The binder in this tutorial covers a surface of a Flavobacteriaceae cAMP-binding protein where helices, strands and loops meet, mixing aromatic side chains with polar and charged ones.

Target sequence: MTVYNSMISQIFKDTVLSQNESRMIDEKMERIVLKKGSSLLQAHDTVYHQYYVHQGCLRTYFIDAAGKEHTIQFAINDWWISDYTAFFNTGKSIMNIETIQDTIVYKISRSNMEKLLLEIPQLETFFRKK

The starting design is a helical minibinder of 81 residues.

Starting sequence: HSRLIRLFLYFMDQMIEQIYEFIFKNYGNPEEAKKLFKELRRAFKKFKKEVENSKDEEEYRKAYARFLREIARLISEFISQ

Nothing here rests on a binding measurement: every structure and outcome is a prediction. Each candidate makes one or two swaps in the template, meaning the best design so far. Swapped residues always belong to the binder, and the target's residues are identified as such.

## Candidate 1

Problem: The starting design has no reliably modelled position on the target, so its contacts are unknown. What happens on changing Phe11 to Met and Phe22 to Leu, both in helix 1?

Solution: Predicted binding is reduced, and the template stands. This candidate cannot be placed reliably either, so contacts offer no explanation.

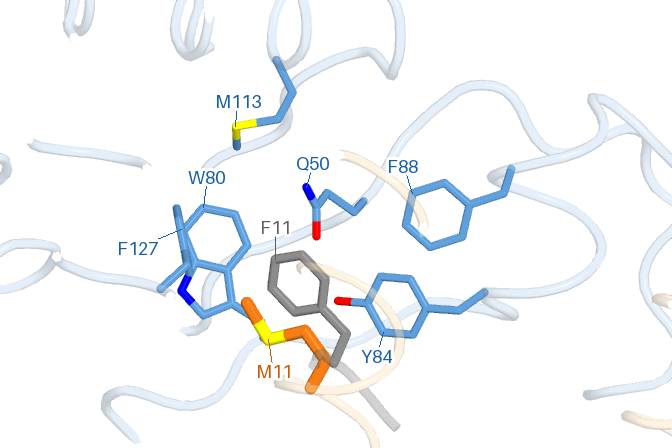
Phe11 to Met, with the old side chain gray, the new one orange, and target residues including Trp80, Tyr84 and Phe88 blue. In every panel, a dashed line is a polar contact in that particular model; the discussion ignores those that don't recur across predictions.

## Candidate 2

Problem: Still with no contacts for guidance, how do Leu4 to Arg in helix 1 and Leu68 to Ile in helix 3 fare?

Solution: This is a better predicted binder and becomes the template. Arg4 lies against target Phe88 and forms a salt bridge with target Glu114, despite the like charge of target Arg110 nearby. Ile68 nestles among target Phe62, Ile72 and Met95. Either swap could help anchor the binder.

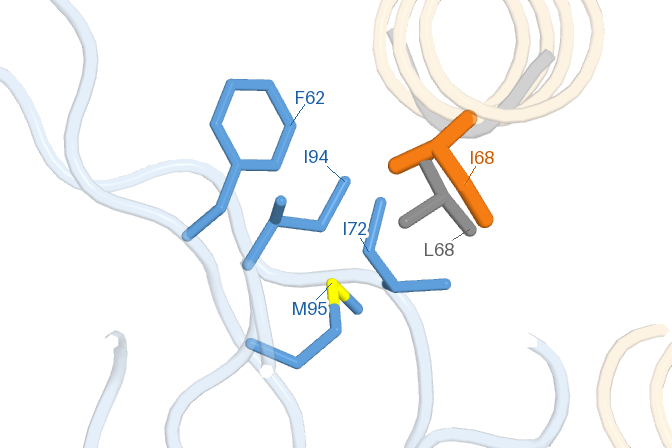
Leu68 to Ile, with target Phe62, Ile72, Ile94 and Met95.

## Candidate 3

Problem: Arg6 in helix 1 forms a salt bridge with target Glu124 and rests against the like-charged target Arg128. Ala72 in helix 3 touches target Phe62. What follows from Arg6 to Glu with Ala72 to Gly?

Solution: The pair is expected to reduce affinity and is dropped. The binder's placement becomes uncertain, plausibly because a glutamate would repel the arginine's former acidic partner.

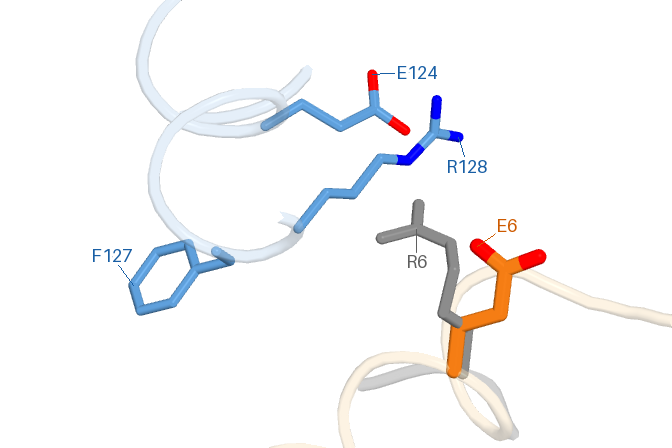
Arg6 to Glu, with target Glu124, Phe127 and Arg128.

## Candidate 4

Problem: Phe11 sits among target Gln50, Trp80, Tyr84, Phe88 and Phe127, while Ile75 in helix 3 meets target Ile72. What do Phe11 to Leu and Ile75 to Thr do?

Solution: They give a poorer predicted binder with no dependable placement, so neither is kept. Both candidates that replace Phe11 fall behind, hinting that this aromatic cluster prefers a ring, though each carries a second swap.

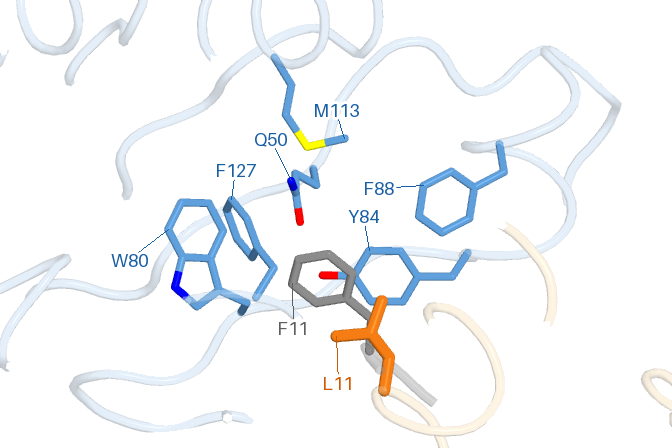
Phe11 to Leu, among target Trp80, Tyr84, Phe88 and Phe127.

## Candidate 5

Problem: In helix 3, Arg69 has no lasting contact with the target, and Ile75 leans on target Ile72. What is the effect of Arg69 to His with Ile75 to Asn?

Solution: Predicted binding is improved, and both swaps enter the template. His69 lies against target Phe62, and Asn75 hydrogen-bonds to the backbone of target Ile72. Binder Phe22 also gains contact with target Ile76. An amide suits exposed backbone on a strand, but the histidine ring may contribute as much.

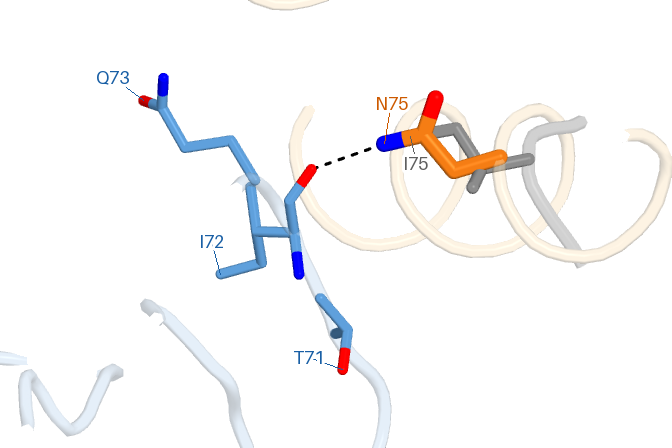
Ile75 to Asn, with target Thr71, Ile72 and Gln73.

## Candidate 6

Problem: In helix 1, Glu21 touches target Trp79, and Phe22 covers target Phe74, Ile76 and Trp79. How does the design respond to Glu21 to Leu and Phe22 to Leu?

Solution: Predicted binding is reduced, leaving the template as it is. Leu21 makes no stable contact, Leu22 keeps the same partners, and binder Ile68 loses target Ile94. A leucine may fill the patch less well than a ring, or the loss at position 21 may matter.

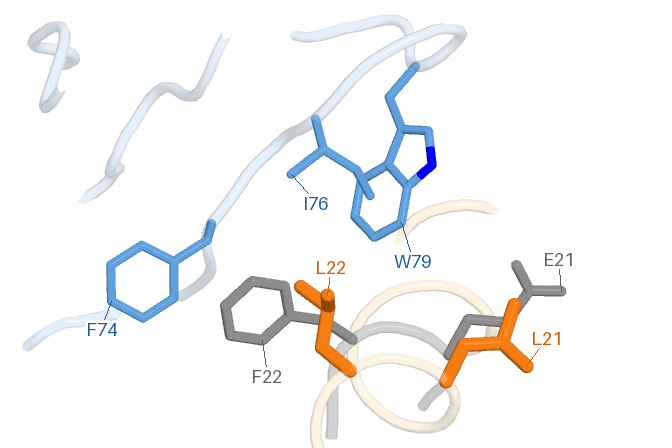
Phe22 to Leu and Glu21 to Leu, with target Phe74, Ile76 and Trp79.

## Candidate 7

Problem: Also in helix 1, Arg3 forms a salt bridge with target Glu124, and Gln18 rests on target Trp79. What comes of Arg3 to Leu with Gln18 to Glu?

Solution: This much poorer predicted binder is discarded. Leu3 touches target Glu124 but cannot pair with its charge. Glu18 keeps its contact and adds a hydrogen bond to target Gln73. The missing salt bridge may outweigh that gain, although binder Phe11 and Ile68 also lose target Met113 and Phe62, respectively.

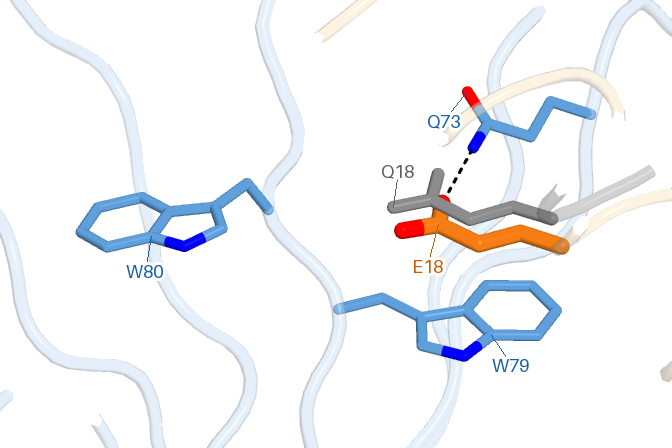
Gln18 to Glu, with target Gln73, Trp79 and Trp80.

## Candidate 8

Problem: Ile19 in helix 1 lies against target Gln73, and Ala65 in helix 3 just grazes target Ile94. Where do Ile19 to Ser and Ala65 to Gly lead?

Solution: They are expected to reduce affinity sharply and are not kept. The binder can no longer be placed with confidence. Both swaps remove nonpolar surface, and glycine tends to loosen helices, so either could be responsible.

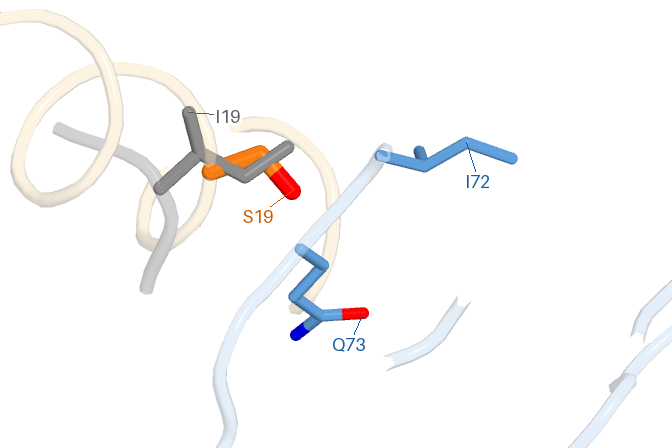
Ile19 to Ser, with target Ile72 and Gln73.

## Candidate 9

Problem: Arg41 in helix 2 has no regular target partner, while Ala72 contacts target Phe62. What about Arg41 to His with Ala72 to Gly?

Solution: Predicted binding is essentially unchanged, and the template stays. His41 also lacks a partner, and Gly72 only brushes target Phe62, His70 and Thr71. Glycine seems tolerable here, which points to Arg6 to Glu as the likelier trouble in candidate 3.

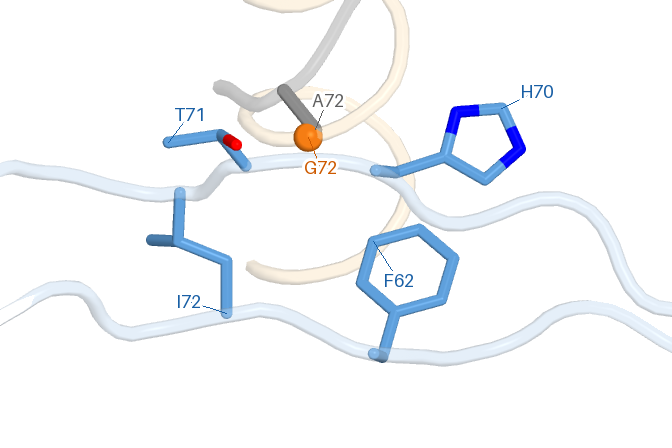
Ala72 to Gly, with target Phe62, His70 and Thr71.

## Candidate 10

Problem: Phe8 in helix 1 presses against target Tyr84, Thr85 and Phe88. What does Phe8 to Leu do alone?

Solution: The swap is expected to enhance affinity and joins the template. Leu8 holds the same partners, while binder Gln18 gains a hydrogen bond to target Gln73 and binder Phe11 loses target Met113. The smaller side chain may let helix 1 settle more comfortably.

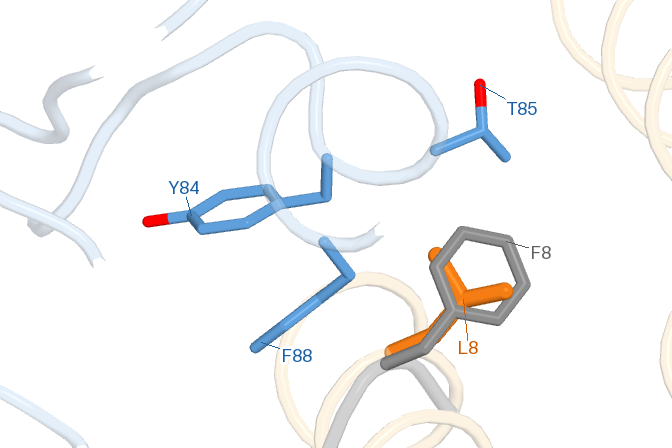
Phe8 to Leu, with target Tyr84, Thr85 and Phe88.

## Candidate 11

Problem: Gln18 now hydrogen-bonds to target Gln73 and touches target Trp79, while Ala65 scarcely reaches target Ile94. How do Gln18 to Asn and Ala65 to Val compare?

Solution: A better predicted binder results, and it becomes the template. Asn18 both touches and hydrogen-bonds to target Trp79, and Val65 makes fuller contact with target Ile94. Binder Arg3 gains a salt bridge to target Glu114. The shorter amide, the added nonpolar bulk, or both may improve the fit.

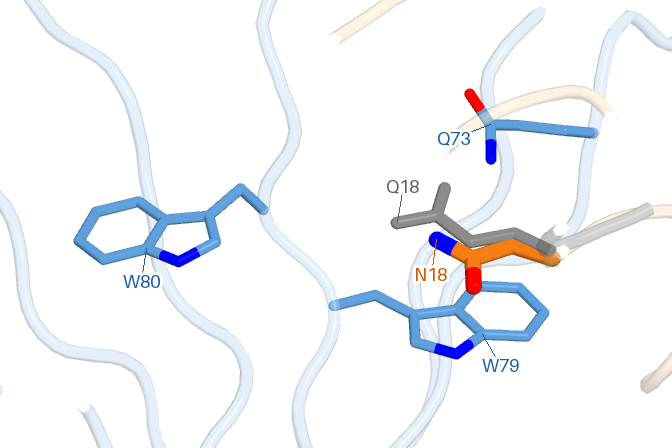
Gln18 to Asn, with target Gln73, Trp79 and Trp80.

## Candidate 12

Problem: Arg6 pairs with target Glu124, hydrogen-bonds to the backbone of target Phe127 and lies against target Arg128. Glu21 skims target Trp79. What happens with Arg6 to Asp and Glu21 to Lys?

Solution: Predicted binding is reduced, so both are dropped. Neither new residue holds a contact, and binder Tyr10 loses target Arg128 and Lys129. As in candidate 3, an acid at position 6 probably sacrifices a useful charge pair.

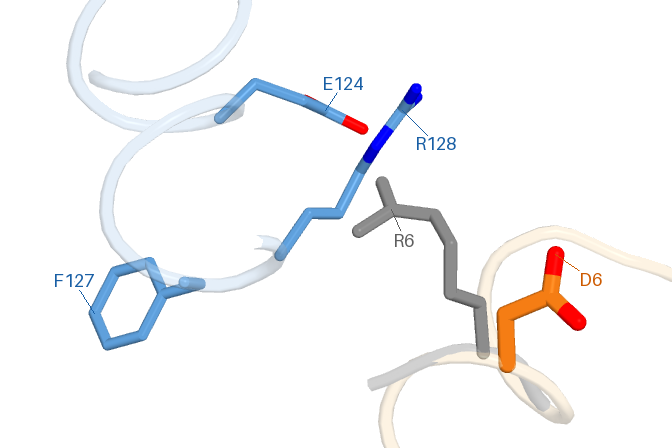
Arg6 to Asp, with target Glu124, Phe127 and Arg128.

## Candidate 13

Problem: Neither Arg42 in helix 2 nor Ser76 in helix 3 consistently meets the target. What follows from Arg42 to Lys and Ser76 to Asp?

Solution: Expected affinity stays about level, and the template is retained. Asp76 hydrogen-bonds to target His70, but binder Tyr10 and Asp13 lose target Lys129, and binder Arg3 loses its bridge to target Glu114. Gains and losses may cancel.

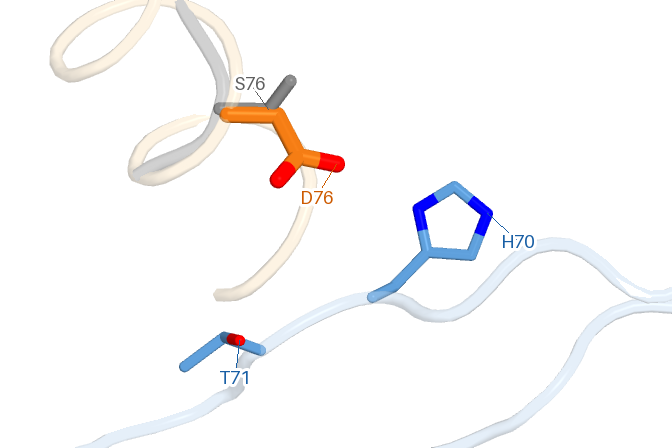
Ser76 to Asp, with target His70 and Thr71.

## Candidate 14

Problem: Met15 in helix 1 touches target Gln73, and Arg61 in helix 3 hydrogen-bonds to target Thr85. How do Met15 to Phe and Arg61 to Tyr fare?

Solution: Predicted binding is greatly reduced, and the candidate is set aside. Phe15 contacts target Ile72 and Gln73, with a backbone hydrogen bond to the latter. Tyr61 touches target Thr85 without a hydrogen bond, and binder Leu8 loses that threonine. The missing bond or crowding by the new rings could be the cause.

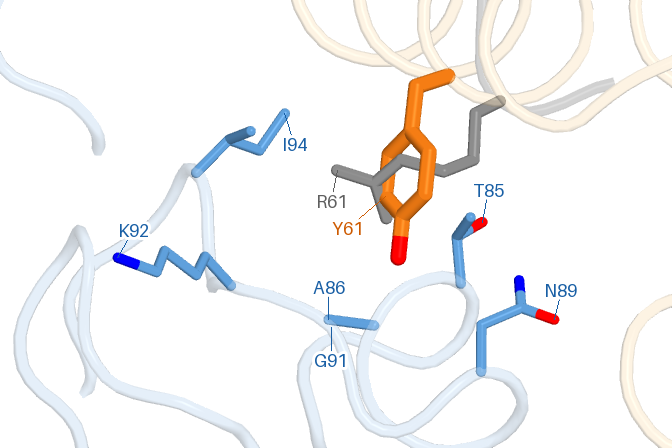
Arg61 to Tyr, with target Thr85, Asn89, Lys92 and Ile94.

## Candidate 15

Problem: Glu17 in helix 1 and Ala33 in helix 2 both lack persistent target contacts. What is the effect of Glu17 to Asp with Ala33 to Val?

Solution: Together they are expected to enhance affinity, and both carry forward. Asp17 only grazes target Trp79, Val33 finds no partner, and binder Arg3 loses its bridge to target Glu114. The contacts do not explain this result.

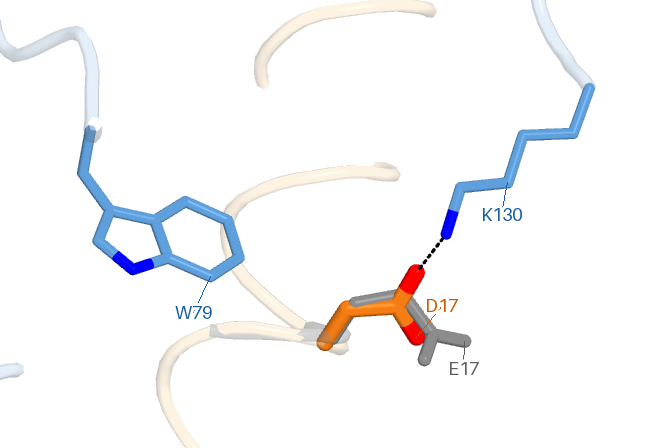
Glu17 to Asp, with target Trp79 and Lys130.

## Candidate 16

Problem: In helix 3, Glu57 touches and hydrogen-bonds to target Asn89. Arg61 hydrogen-bonds to target Thr85 and the backbone of target Lys92. What do Glu57 to Arg and Arg61 to Gln do?

Solution: They leave predicted binding about unchanged and are not adopted. Arg57 preserves the interactions with target Asn89, and Gln61 keeps the bond to target Thr85 only. Hydrogen bonding may matter more than charge at these positions.

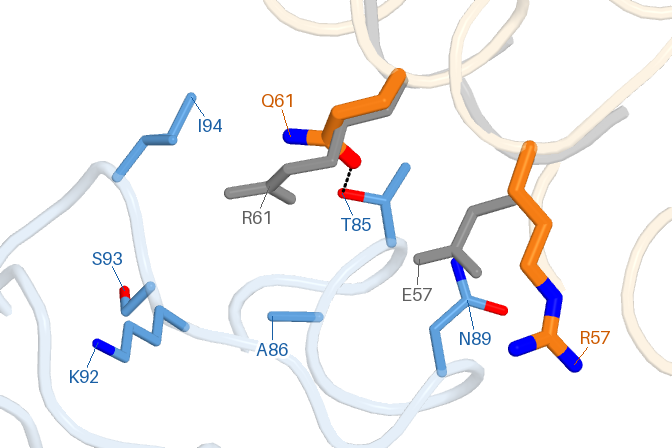
Arg61 to Gln and Glu57 to Arg, with target Thr85, Asn89 and Lys92.

## Candidate 17

Problem: Gln14 in helix 1 rests on target Trp79, and Arg61 still bonds to target Thr85 and Lys92. What comes of Gln14 to His with Arg61 to Met?

Solution: This is a poorer predicted binder, so the template holds. His14 shifts to target Lys130, bonding to its backbone. Met61 merely touches target Thr85, and binder Glu57 loses its bond to target Asn89. Taken with the tyrosine and glutamine variants, this suggests that position 61 benefits from hydrogen-bonding to the threonine.

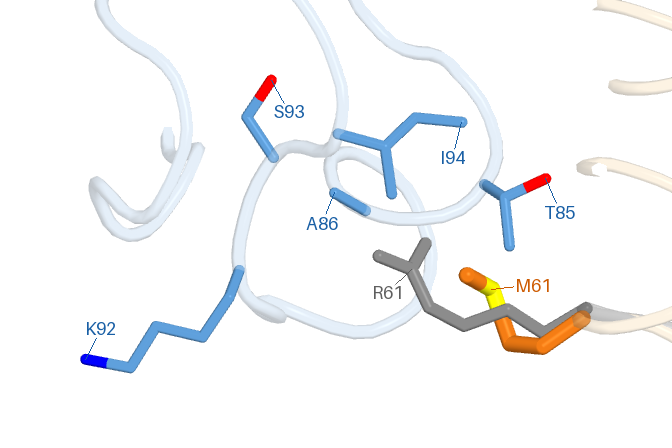
Arg61 to Met, with target Thr85, Lys92 and Ile94.

## Candidate 18

Problem: Glu57 hydrogen-bonds to target Asn89, and Ala72 sits against target Phe62. How does the design respond to Glu57 to Phe and Ala72 to Gln?

Solution: Predicted binding is reduced, and neither swap is kept. Phe57 contacts target Thr85 and Asn89 without a hydrogen bond, while Gln72 meets target Phe62 and His70. The lost bond or the extra bulk may be to blame.

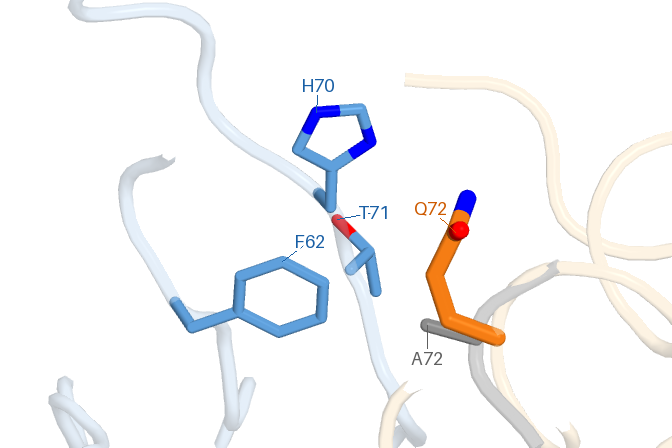
Ala72 to Gln, with target Phe62, His70 and Thr71.

## What the predictions favor

The best design is candidate 15, a far better predicted binder than the start, with a confidently modelled interface. It carries Arg4, Leu8, Asp17, Asn18, Val33, Val65, Ile68, His69 and Asn75.

Final sequence: HSRRIRLLLYFMDQMIDNIYEFIFKNYGNPEEVKKLFKELRRAFKKFKKEVENSKDEEEYRKAYVRFIHEIARLNSEFISQ

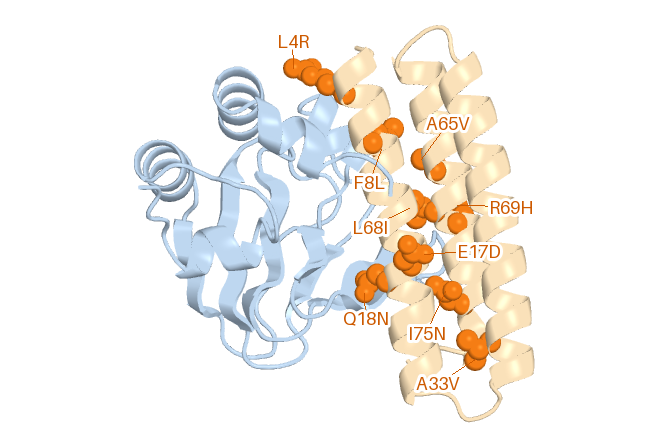
The final complex, with the target pale blue, the binder pale orange, and side chains that differ from the start as orange spheres.

Helices 1 and 3 carry the interface. Only Phe8 to Leu is tested alone, so other preferences are inferred from paired swaps and modelled contacts.

On helix 1, the predictions favor arginines at 3, 4 and 6, facing target Glu114 and Glu124. They favor leucine over phenylalanine at 8, but rings at 11, in the aromatic cluster around target Tyr84 and Phe88, and at 22, against target Phe74 and Ile76. A short amide at 18 suits target Gln73 and Trp79, with nonpolar Ile19 beside it.

On helix 3, they favor hydrogen-bonding side chains at 57 and 61 for target Asn89 and Thr85, alongside binder Tyr60 and Tyr64. Branched nonpolar residues at 65 and 68 and histidine at 69 cover the patch formed by target Phe62, Ile72 and Ile94, and asparagine at 75 reaches the target's backbone.

The predictions argue against acids at 6, losing the charge at 3, and stripping nonpolar bulk from 19 and 65 together. They also disfavor trading the hydrogen bonds at 57 or 61 for packing alone.